Researcher: The surface this nanobody covers is a stretch of beta strands, with neighbouring loops and part of a helix, on a DUF2442 domain-containing protein from Rhodobacterales.

The target sequence is MNDQDPEIIYSKRTGSYLVDNERVEVLIYKSDTDPQWILEVVNRNGTSIVWDDAFINDDMAWRVFQDTVENEGIRAFLDEDDPRMTVH

The starting nanobody is QVQLQESGGGTVQPGGSLKLSCSAAPELMGPNGRLGWFRQAPGQEREFVAGIRWYPGFTYYADSVKGRFTISRDNAMNAVYLQMNSVKAEDTAVYYCAAPKVLYRNSGRSYPDYWGQGTQVTVSS

Computed backbone of the complex, before any changes:
């Protein structure tokens, strides 16, 4: 147990959002020792969808989330075995 | 096979409180560890209840429990807890501790989920 563990800084954009009438949790965060921000979206099944590349600021992560919603809707955040992923 | 084990289930009156515990294998508690609680009532799909991120722990909740349930963790004990307050009849379910899936969007890399066996919570007067 170590009080020197890094602190996590969350963007004020972090929160719960509706995408195609389905709730997701958007987490935009960084460690206080790392200048780059992570974009993570938790879907209704609790699965974390994580962008591999970090962002230089939280606004860029947020814009990527918004663009993803606009271009793909809820399908961007489904588990790979979700029935909705296999029907086009 | 025993990597996650829930305890603390039981019967509780509406408006009451109950605390669930989950003992997790140390390899699930690493820097990218994500643990959560899920529940399933008979005839319903499993639903997400609460999640916690490793260190120092961002917590998030399903709308149906926000403000009433609190997830927490104890790194020394490799444990995760669900404090259930102001319980309602609709909270009756089998509660599961789980390490949910992680999917990396660009690479397509994924990490599988792991589940406990569940503990029954019954809300009745």
């Amino acid at each position: 147990m170590n009080d020197q563990d890094p602190e996590i800084i969350y963007s004020k954009r972090t929160g719960s959002y509706l995408v195609d009438n389905e709730r997701v949790e958007v987490l935009i965060y960084k460690s206080d020792t790392d200048p780059q921000w992570i974009l993570e979206v938790v879907n209704r099944n609790g699965t974390s969808i994580v962008w591999d590349d970090a962002f230089i600021n939280d606004d860029m992560a947020w814009r990527v989330f918004q663009d993803t919603v606009e271009n793909e809707g809820i399908r961007a955040f489904l588990d790979e075995d979700d029935p909705r992923m296999t029907v086009h | 096979q025993v990597q996650l084990q829930e305890s603390g289930g039981g019967t509780v009156q509406p408006g009451g409180s109950l605390k669930l515990s989950c003992s997790a294998a140390p390899e699930l508690m690493g820097p990218n560890g994500r643990l959560g609680w899920f529940r399933q009532a008979p005839g319903q799909e499993r639903e997400f209840v609460a999640g916690i991120r490793w260190y120092p722990g961002f917590t998030y909740y399903a709308d149906s429990v926000k403000g009433r349930f609190t997830i927490s963790r104890d790194n020394a004990m490799n444990a995760v807890y669900l404090q259930m307050n102001s319980v309602k009849a609709e909270d009756t379910a089998v509660y599961y501790c789980a390490a949910p899936k992680v999917l990396y969007r660009n690479s397509g890399r994924s990490y599988p989920d792991y589940w406990g066996q569940g503990t029954q919570v019954t809300v009745s007067s």

How do they meet?

Modeller: Every structure and binding effect here is a computed prediction, not a measurement. Numbering is sequential along each chain, without an antibody scheme. The binder's CDR3 loop pairs its backbone with target Ser48 and Val50, like an added strand. CDR2 lies over target Tyr10 and Leu27, while binder Arg34 and Arg53 form salt bridges with target Glu40.

Researcher: In CDR3, take Lys101 to Gln, Leu103 to Ile and Ser110 to Ile. Does the binder attach better?

Modeller: Yes, it is predicted to attach better, and this mutant becomes the incumbent, the design that further changes build on. The backbone pairing stays, Ile103 adds packing against target Asp79, and Ile110 reaches target Glu80 where serine had no stable contact. The extra packing may explain the gain, though no single change can be credited.

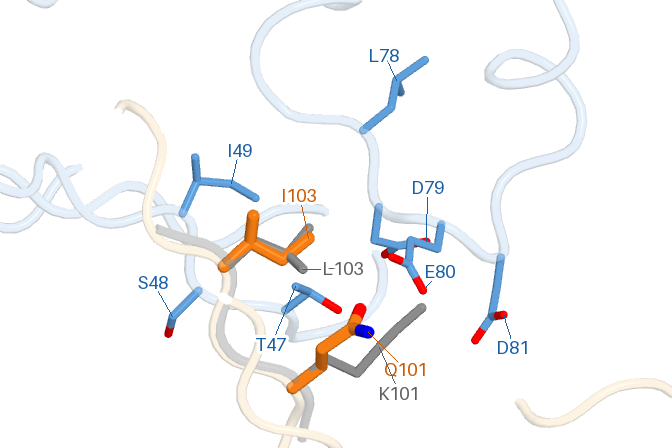
Binder Leu103 to Ile and Lys101 to Gln near target Thr47, Ile49 and Asp79, with old side chains gray, new ones orange and target residues blue. Here and below, any dashes link polar atoms that lie close in one sampled model; some don't hold up in repeat predictions, and the text doesn't count them.

Researcher: How does binding shift with Trp54 to Leu, Gln101 to Lys, Ile103 to Leu and Ile110 to Ser?

Modeller: It shifts downward in the prediction. Binder position 54 has no lasting contact either way. The reversions give up the packing on target Asp79 and Glu80, and a new salt bridge from Lys101 to that glutamate apparently does not compensate.

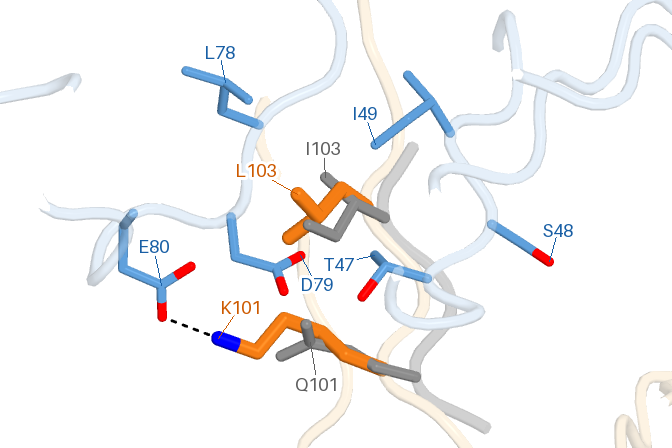
Binder Ile103 to Leu and Gln101 to Lys near target Thr47, Asp79 and Glu80.

Researcher: Would a mutant with Asn32 to Lys in CDR1 and Asp113 to Gln in CDR3 outcompete the incumbent?

Modeller: Plausibly yes, by the prediction, so both changes carry forward. The contacts do not explain it: Asn32 only grazes target Tyr29, and neither new residue holds a contact. Both changes make the binder more positive, which may suit this acidic target.

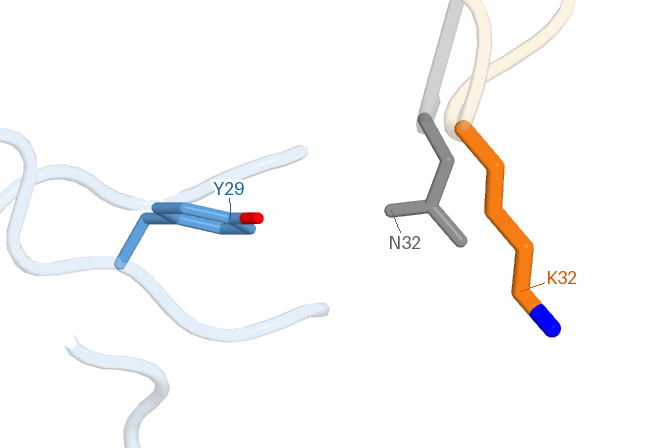
Binder Asn32 to Lys near target Tyr29.

Researcher: Would one anticipate weaker binding with Phe58 to Ser in CDR2, plus Tyr104 to Gln and Asn106 to Thr in CDR3?

Modeller: Yes, much weaker binding is expected, and the binder shifts position. Phe58 covers target Tyr10, Thr14 and Leu27, whereas serine meets only target Tyr29. Gln104 loses target Val50, and Thr106 loses the hydrogen bonding to target Asp52. Replacing rings with polar groups probably leaves hydrophobic surface poorly covered.

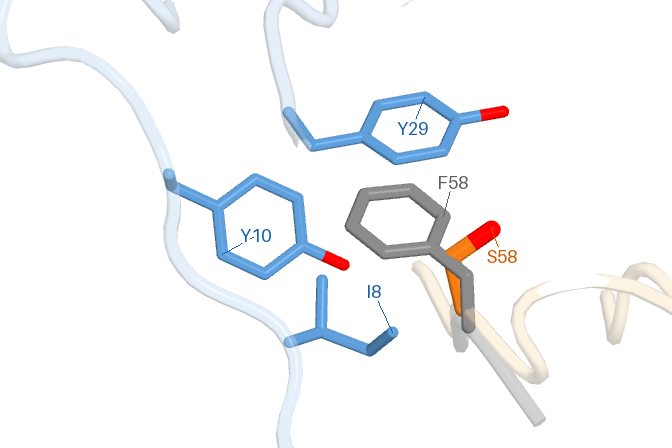
Binder Phe58 to Ser near target Ile8, Tyr10 and Tyr29, with the old binder laid onto the new pose.

Researcher: Does binding rise after Tyr60 to Val in CDR2, with Pro100 to Phe and Val102 to Ile in CDR3?

Modeller: No, predicted binding falls sharply. Tyr60 rests against target Glu25 and Val42, while the shorter valine meets target Leu27 instead. Phe100 presses on target Gly46, which proline only brushes, and Ile102 keeps target Ser48. Altered CDR2 packing or added CDR3 bulk could be responsible.

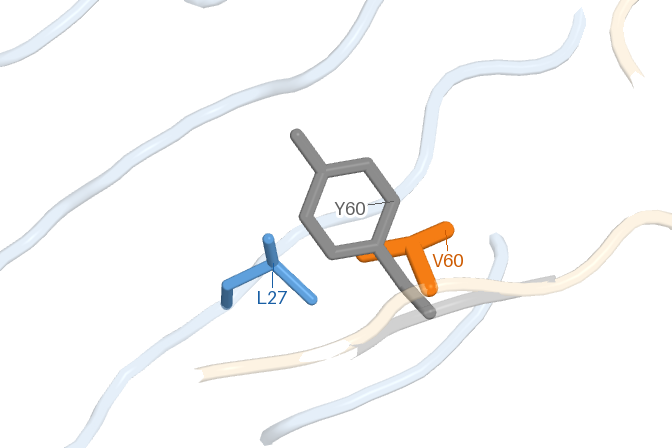
Binder Tyr60 to Val near target Leu27, with the old binder laid onto the new pose.

Researcher: Judge Phe58 to Met with Tyr104 to Phe: does binding drop?

Modeller: Yes, it is predicted to drop steeply. Phe104 keeps the packing on target Val50 and Asp52. Met58 retains target Tyr10 but trades target Thr14 and Leu27 for Tyr29. That suggests a flexible chain substitutes poorly for the flat ring, although the missing hydroxyl at 104 could also matter.

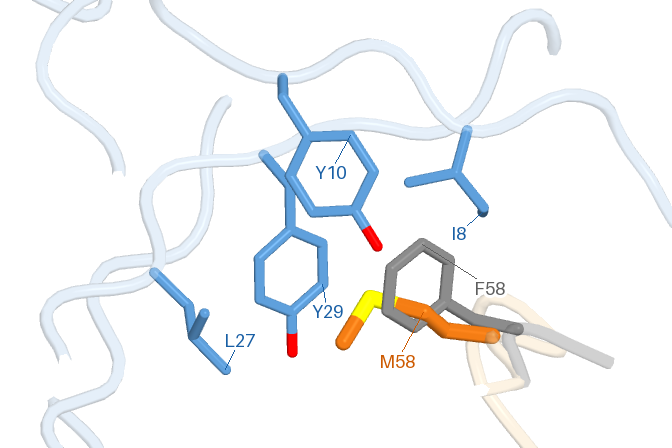
Binder Phe58 to Met near target Tyr10, Leu27 and Tyr29, with the old binder laid onto the new pose.

Researcher: Does the binder attach better after Pro31 to Ile, Tyr55 to Leu, Tyr60 to Leu and Ser107 to Tyr?

Modeller: No, it is modelled to attach less well. In CDR1, Ile31 loses proline's contact with target Asp5 and Pro6. In CDR2, position 55 moves from target Met1 and Glu7 to Pro6 and Ile8, Leu60 loses target Val42, and Phe58 slips off target Tyr10 and Thr14. In CDR3, Tyr107 reaches target Asp53, seemingly too little to offset the lost packing.

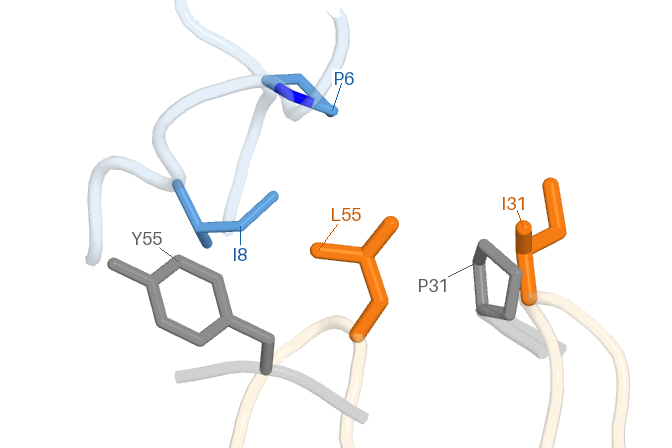
Binder Tyr55 to Leu and Pro31 to Ile near target Pro6 and Ile8, with the old binder laid onto the new pose.

Researcher: How does binding shift, if at all, with Arg53 to Leu and Ile103 to Asp?

Modeller: It shifts far downward in the prediction, with no reliable placement of the binder. Leucine cannot keep arginine's salt bridge to target Glu40, and aspartate would put a charge where isoleucine lies against target Thr47 and Ile49. Burying that charge is plausibly costly.

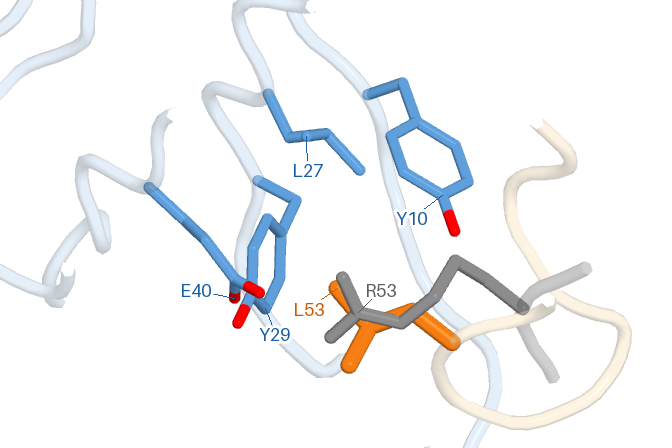
Binder Arg53 to Leu, shown with target Leu27, Tyr29 and Glu40.

Researcher: Would Arg53 to Ser with Tyr55 to Phe outcompete the incumbent?

Modeller: No, it is predicted to lose by a wide margin. Ser53 hydrogen-bonds to target Tyr10 but gives up target Leu27 and Glu40. Phe55 only skims target Glu7, Ile8 and Tyr10, where tyrosine sits against target Met1 and Glu7. Serine may be too small and polar for this patch.

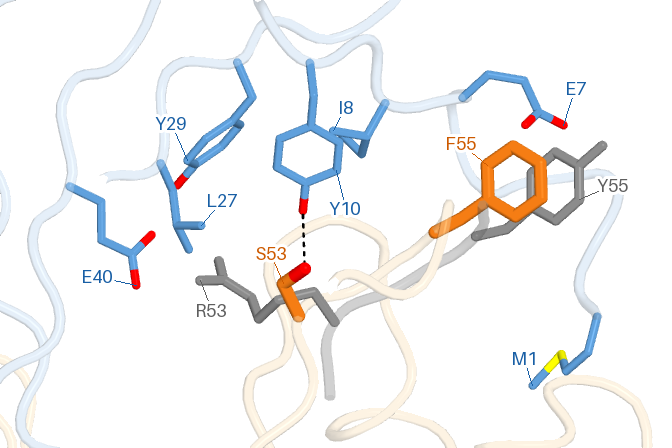
Binder Arg53 to Ser and Tyr55 to Phe near target Glu7, Tyr10, Leu27 and Glu40.

Researcher: Would one anticipate weaker binding from Tyr60 to His with Ile103 to Leu?

Modeller: Yes, far weaker binding is expected. His60 loses target Val42 and only grazes target Glu25 and Asn43. Leu103 keeps its backbone pairing but loses target Thr47, and binder Asp63 loses its salt bridge to target Arg23. The interface appears to loosen in several places.

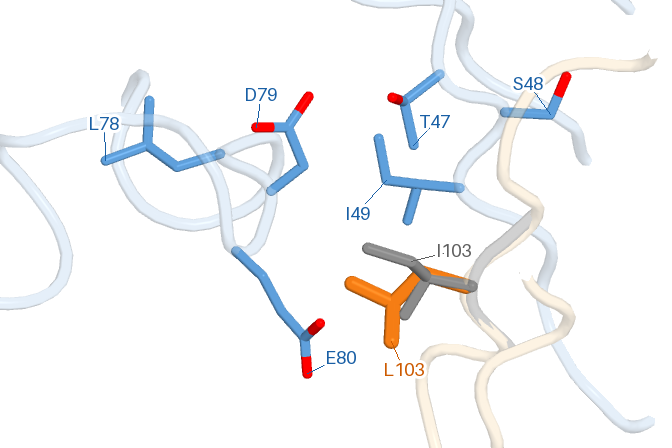
Binder Ile103 to Leu near target Thr47, Ser48 and Ile49.

Researcher: Does binding rise with Pro31 to Lys, Arg53 to Asp, Ile103 to Leu and Asn106 to Tyr?

Modeller: No, computed binding falls heavily, and the pose is too uncertain to read new contacts. Aspartate replaces the arginine that pairs with target Glu40, so repulsion is a reasonable guess. The other changes could disturb contacts with target Pro6, Thr47 and Asp52.

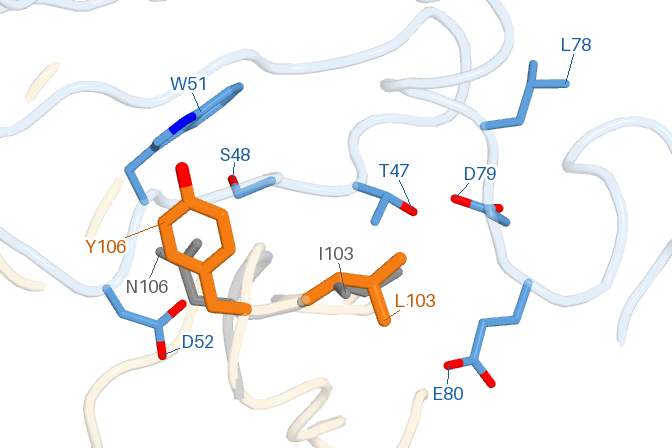
Binder Ile103 to Leu and Asn106 to Tyr, shown with target Thr47, Trp51 and Asp52.

Researcher: Does binding drop with Phe58 to Leu, Tyr104 to Leu and Arg105 to Lys?

Modeller: Yes, the predicted drop is large. Leu58 keeps only target Leu27, and Leu104 loses target Val50. Lys105 preserves the backbone bonding and the salt bridge to Glu72 on the target's helix, so the missing rings seem the likelier cause.

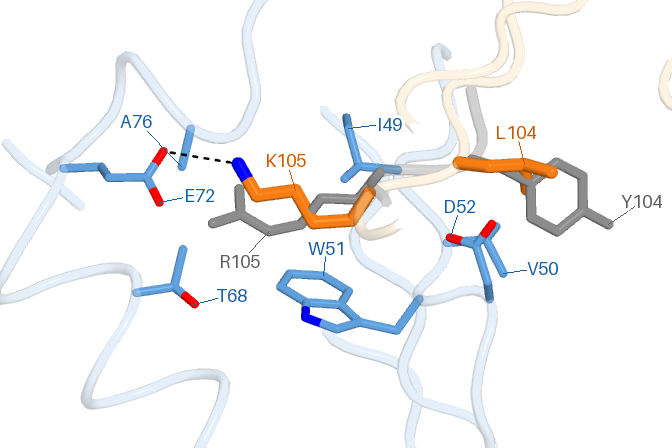
Binder Arg105 to Lys and Tyr104 to Leu near target Val50, Trp51 and Glu72.

Researcher: Is attachment better after Phe58 to Ala, Ile103 to Thr, Arg105 to Lys and Ile110 to Thr?

Modeller: No, it is predicted to be much poorer, and no dependable pose emerges. Alanine and the threonines offer less hydrophobic surface where the incumbent meets target Tyr10, Leu27, Ile49 and Glu80, which probably undermines both loops.

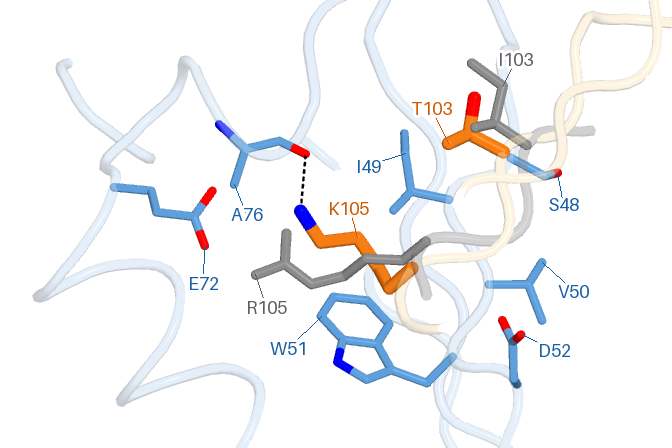
Binder Arg105 to Lys and Ile103 to Thr, shown with target Ile49, Trp51 and Glu72.

Researcher: How does binding shift with Met29 to Thr, Arg53 to Ile, Pro56 to Ile and Pro100 to Leu?

Modeller: It shifts upward in the prediction, making this the incumbent. Ile56 lies against target Ile8 and Tyr29, replacing proline's contact with target Tyr10. Ile53 gives up the salt bridge and only brushes target Leu27 and Glu40, so that bridge is dispensable here. Position 29 still has no stable contact, and 100 still grazes target Gly46. Elsewhere, Tyr60 gains packing on target Gly46, Ile103 on target Asp79, and Gln101 bonds to the backbone of target Glu80. A better hydrophobic fit is plausible, but no change is isolated.

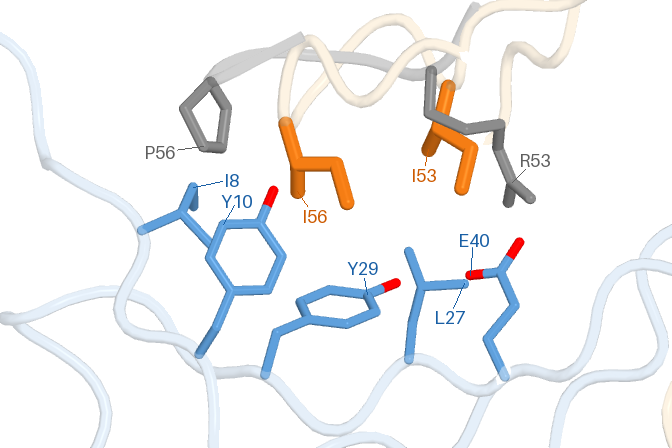
Binder Pro56 to Ile and Arg53 to Ile near target Ile8, Tyr29 and Glu40, with the old binder laid onto the new pose.

Researcher: Would Tyr55 to Gln, Arg105 to Lys and Asn106 to Thr outcompete this incumbent?

Modeller: Plausibly not; they are predicted to be evenly matched, so the incumbent stays. Tyr55 now only skims target Ser31, so glutamine's lack of contact probably costs little. Lys105 keeps the salt bridge to target Glu72, and Thr106 still hydrogen-bonds to target Asp52.

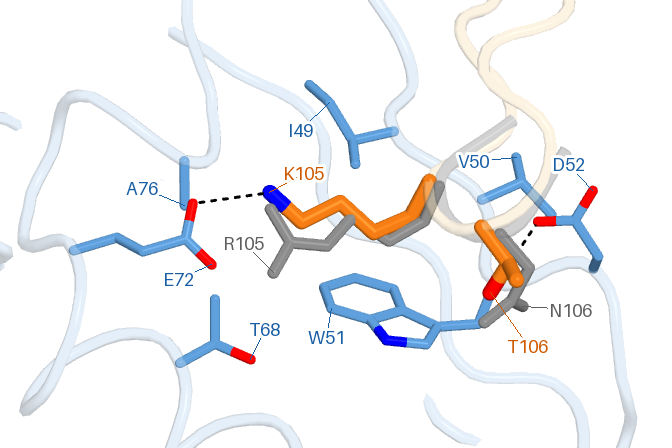
Binder Arg105 to Lys and Asn106 to Thr near target Trp51, Asp52 and Glu72.

Researcher: Would one anticipate weaker binding with Tyr60 to Asn, Tyr104 to His and Asn106 to Ile?

Modeller: No, comparable binding is expected, and the changes are not kept. Asn60 loses target Gly46 and hardly reaches target Val42, but the His104 ring retains target Val50 and Asp52. Ile106 trades some hydrogen bonding for packing on target Trp51. Gains and losses may cancel.

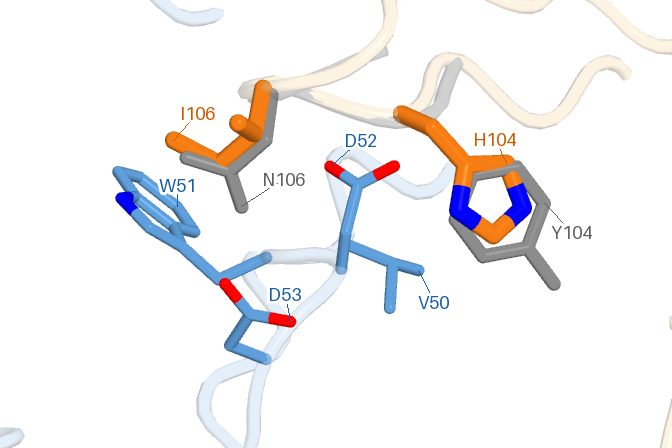
Binder Asn106 to Ile and Tyr104 to His near target Val50, Trp51 and Asp52.

Researcher: Does binding rise after Leu100 to Arg and Ser107 to Val?

Modeller: No, predicted binding falls. Arg100 gains hydrogen bonds to target Gly46 and Ser48, but Val107 merely rests against target Asp52, to which serine hydrogen-bonds. Tyr60 also loses packing on target Gly46, and Ile103 on target Asp79 and Glu80. Those losses seem to outweigh the new bonds.

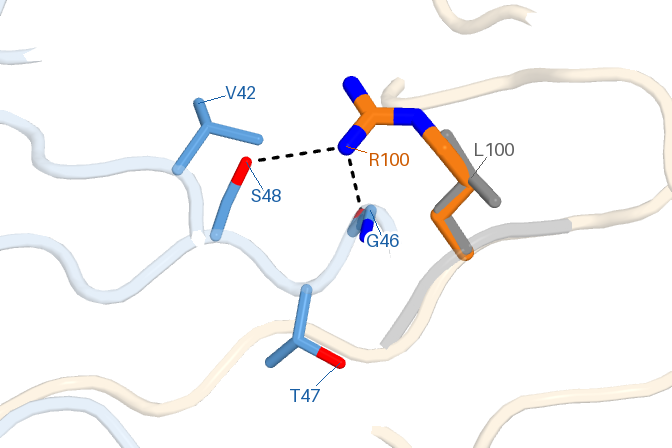
Binder Leu100 to Arg near target Gly46 and Ser48.

Researcher: Which design comes out best overall?

Modeller: The one combining Met29 to Thr, Asn32 to Lys, Arg53 to Ile, Pro56 to Ile, Pro100 to Leu, Lys101 to Gln, Leu103 to Ile, Ser110 to Ile and Asp113 to Gln. It is predicted to bind far better than the start, with a confidently modelled interface.

Its sequence is QVQLQESGGGTVQPGGSLKLSCSAAPELTGPKGRLGWFRQAPGQEREFVAGIIWYIGFTYYADSVKGRFTISRDNAMNAVYLQMNSVKAEDTAVYYCAALQVIYRNSGRIYPQYWGQGTQVTVSS

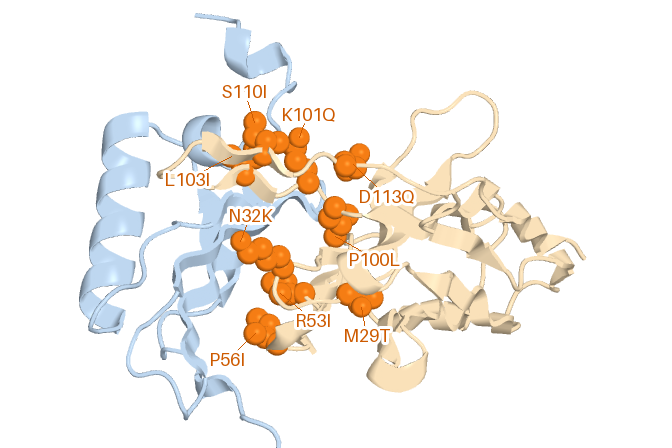
The whole final complex, with the target pale blue, the binder pale orange and side chains that differ from the start as orange spheres.

Researcher: What does this target want from a binder?

Modeller: The predictions favor a CDR3 whose backbone at 101, 103 and 105 pairs with target Ser48 and Val50. Around that pairing, they favor Gln101, Ile103 and Ile110 toward the target's Asp79 and Glu80 loop, a ring at 104 over target Val50, a positive side chain at 105 for target Glu72, and serine at 107 for target Asp52. Position 106 is more tolerant, and less negative charge overall may help.

In CDR2, they favor Phe58 over target Tyr10 and Leu27, with isoleucines at 53 and 56, while Arg34 in CDR1 pairs with target Glu40. Tyr60 suits target Val42 and Gly46, although asparagine is tolerated in one combination.

They argue against replacing Phe58, putting serine or aspartate at 53, or making 103 polar. Because the changes come in groups, each of these preferences is an inference.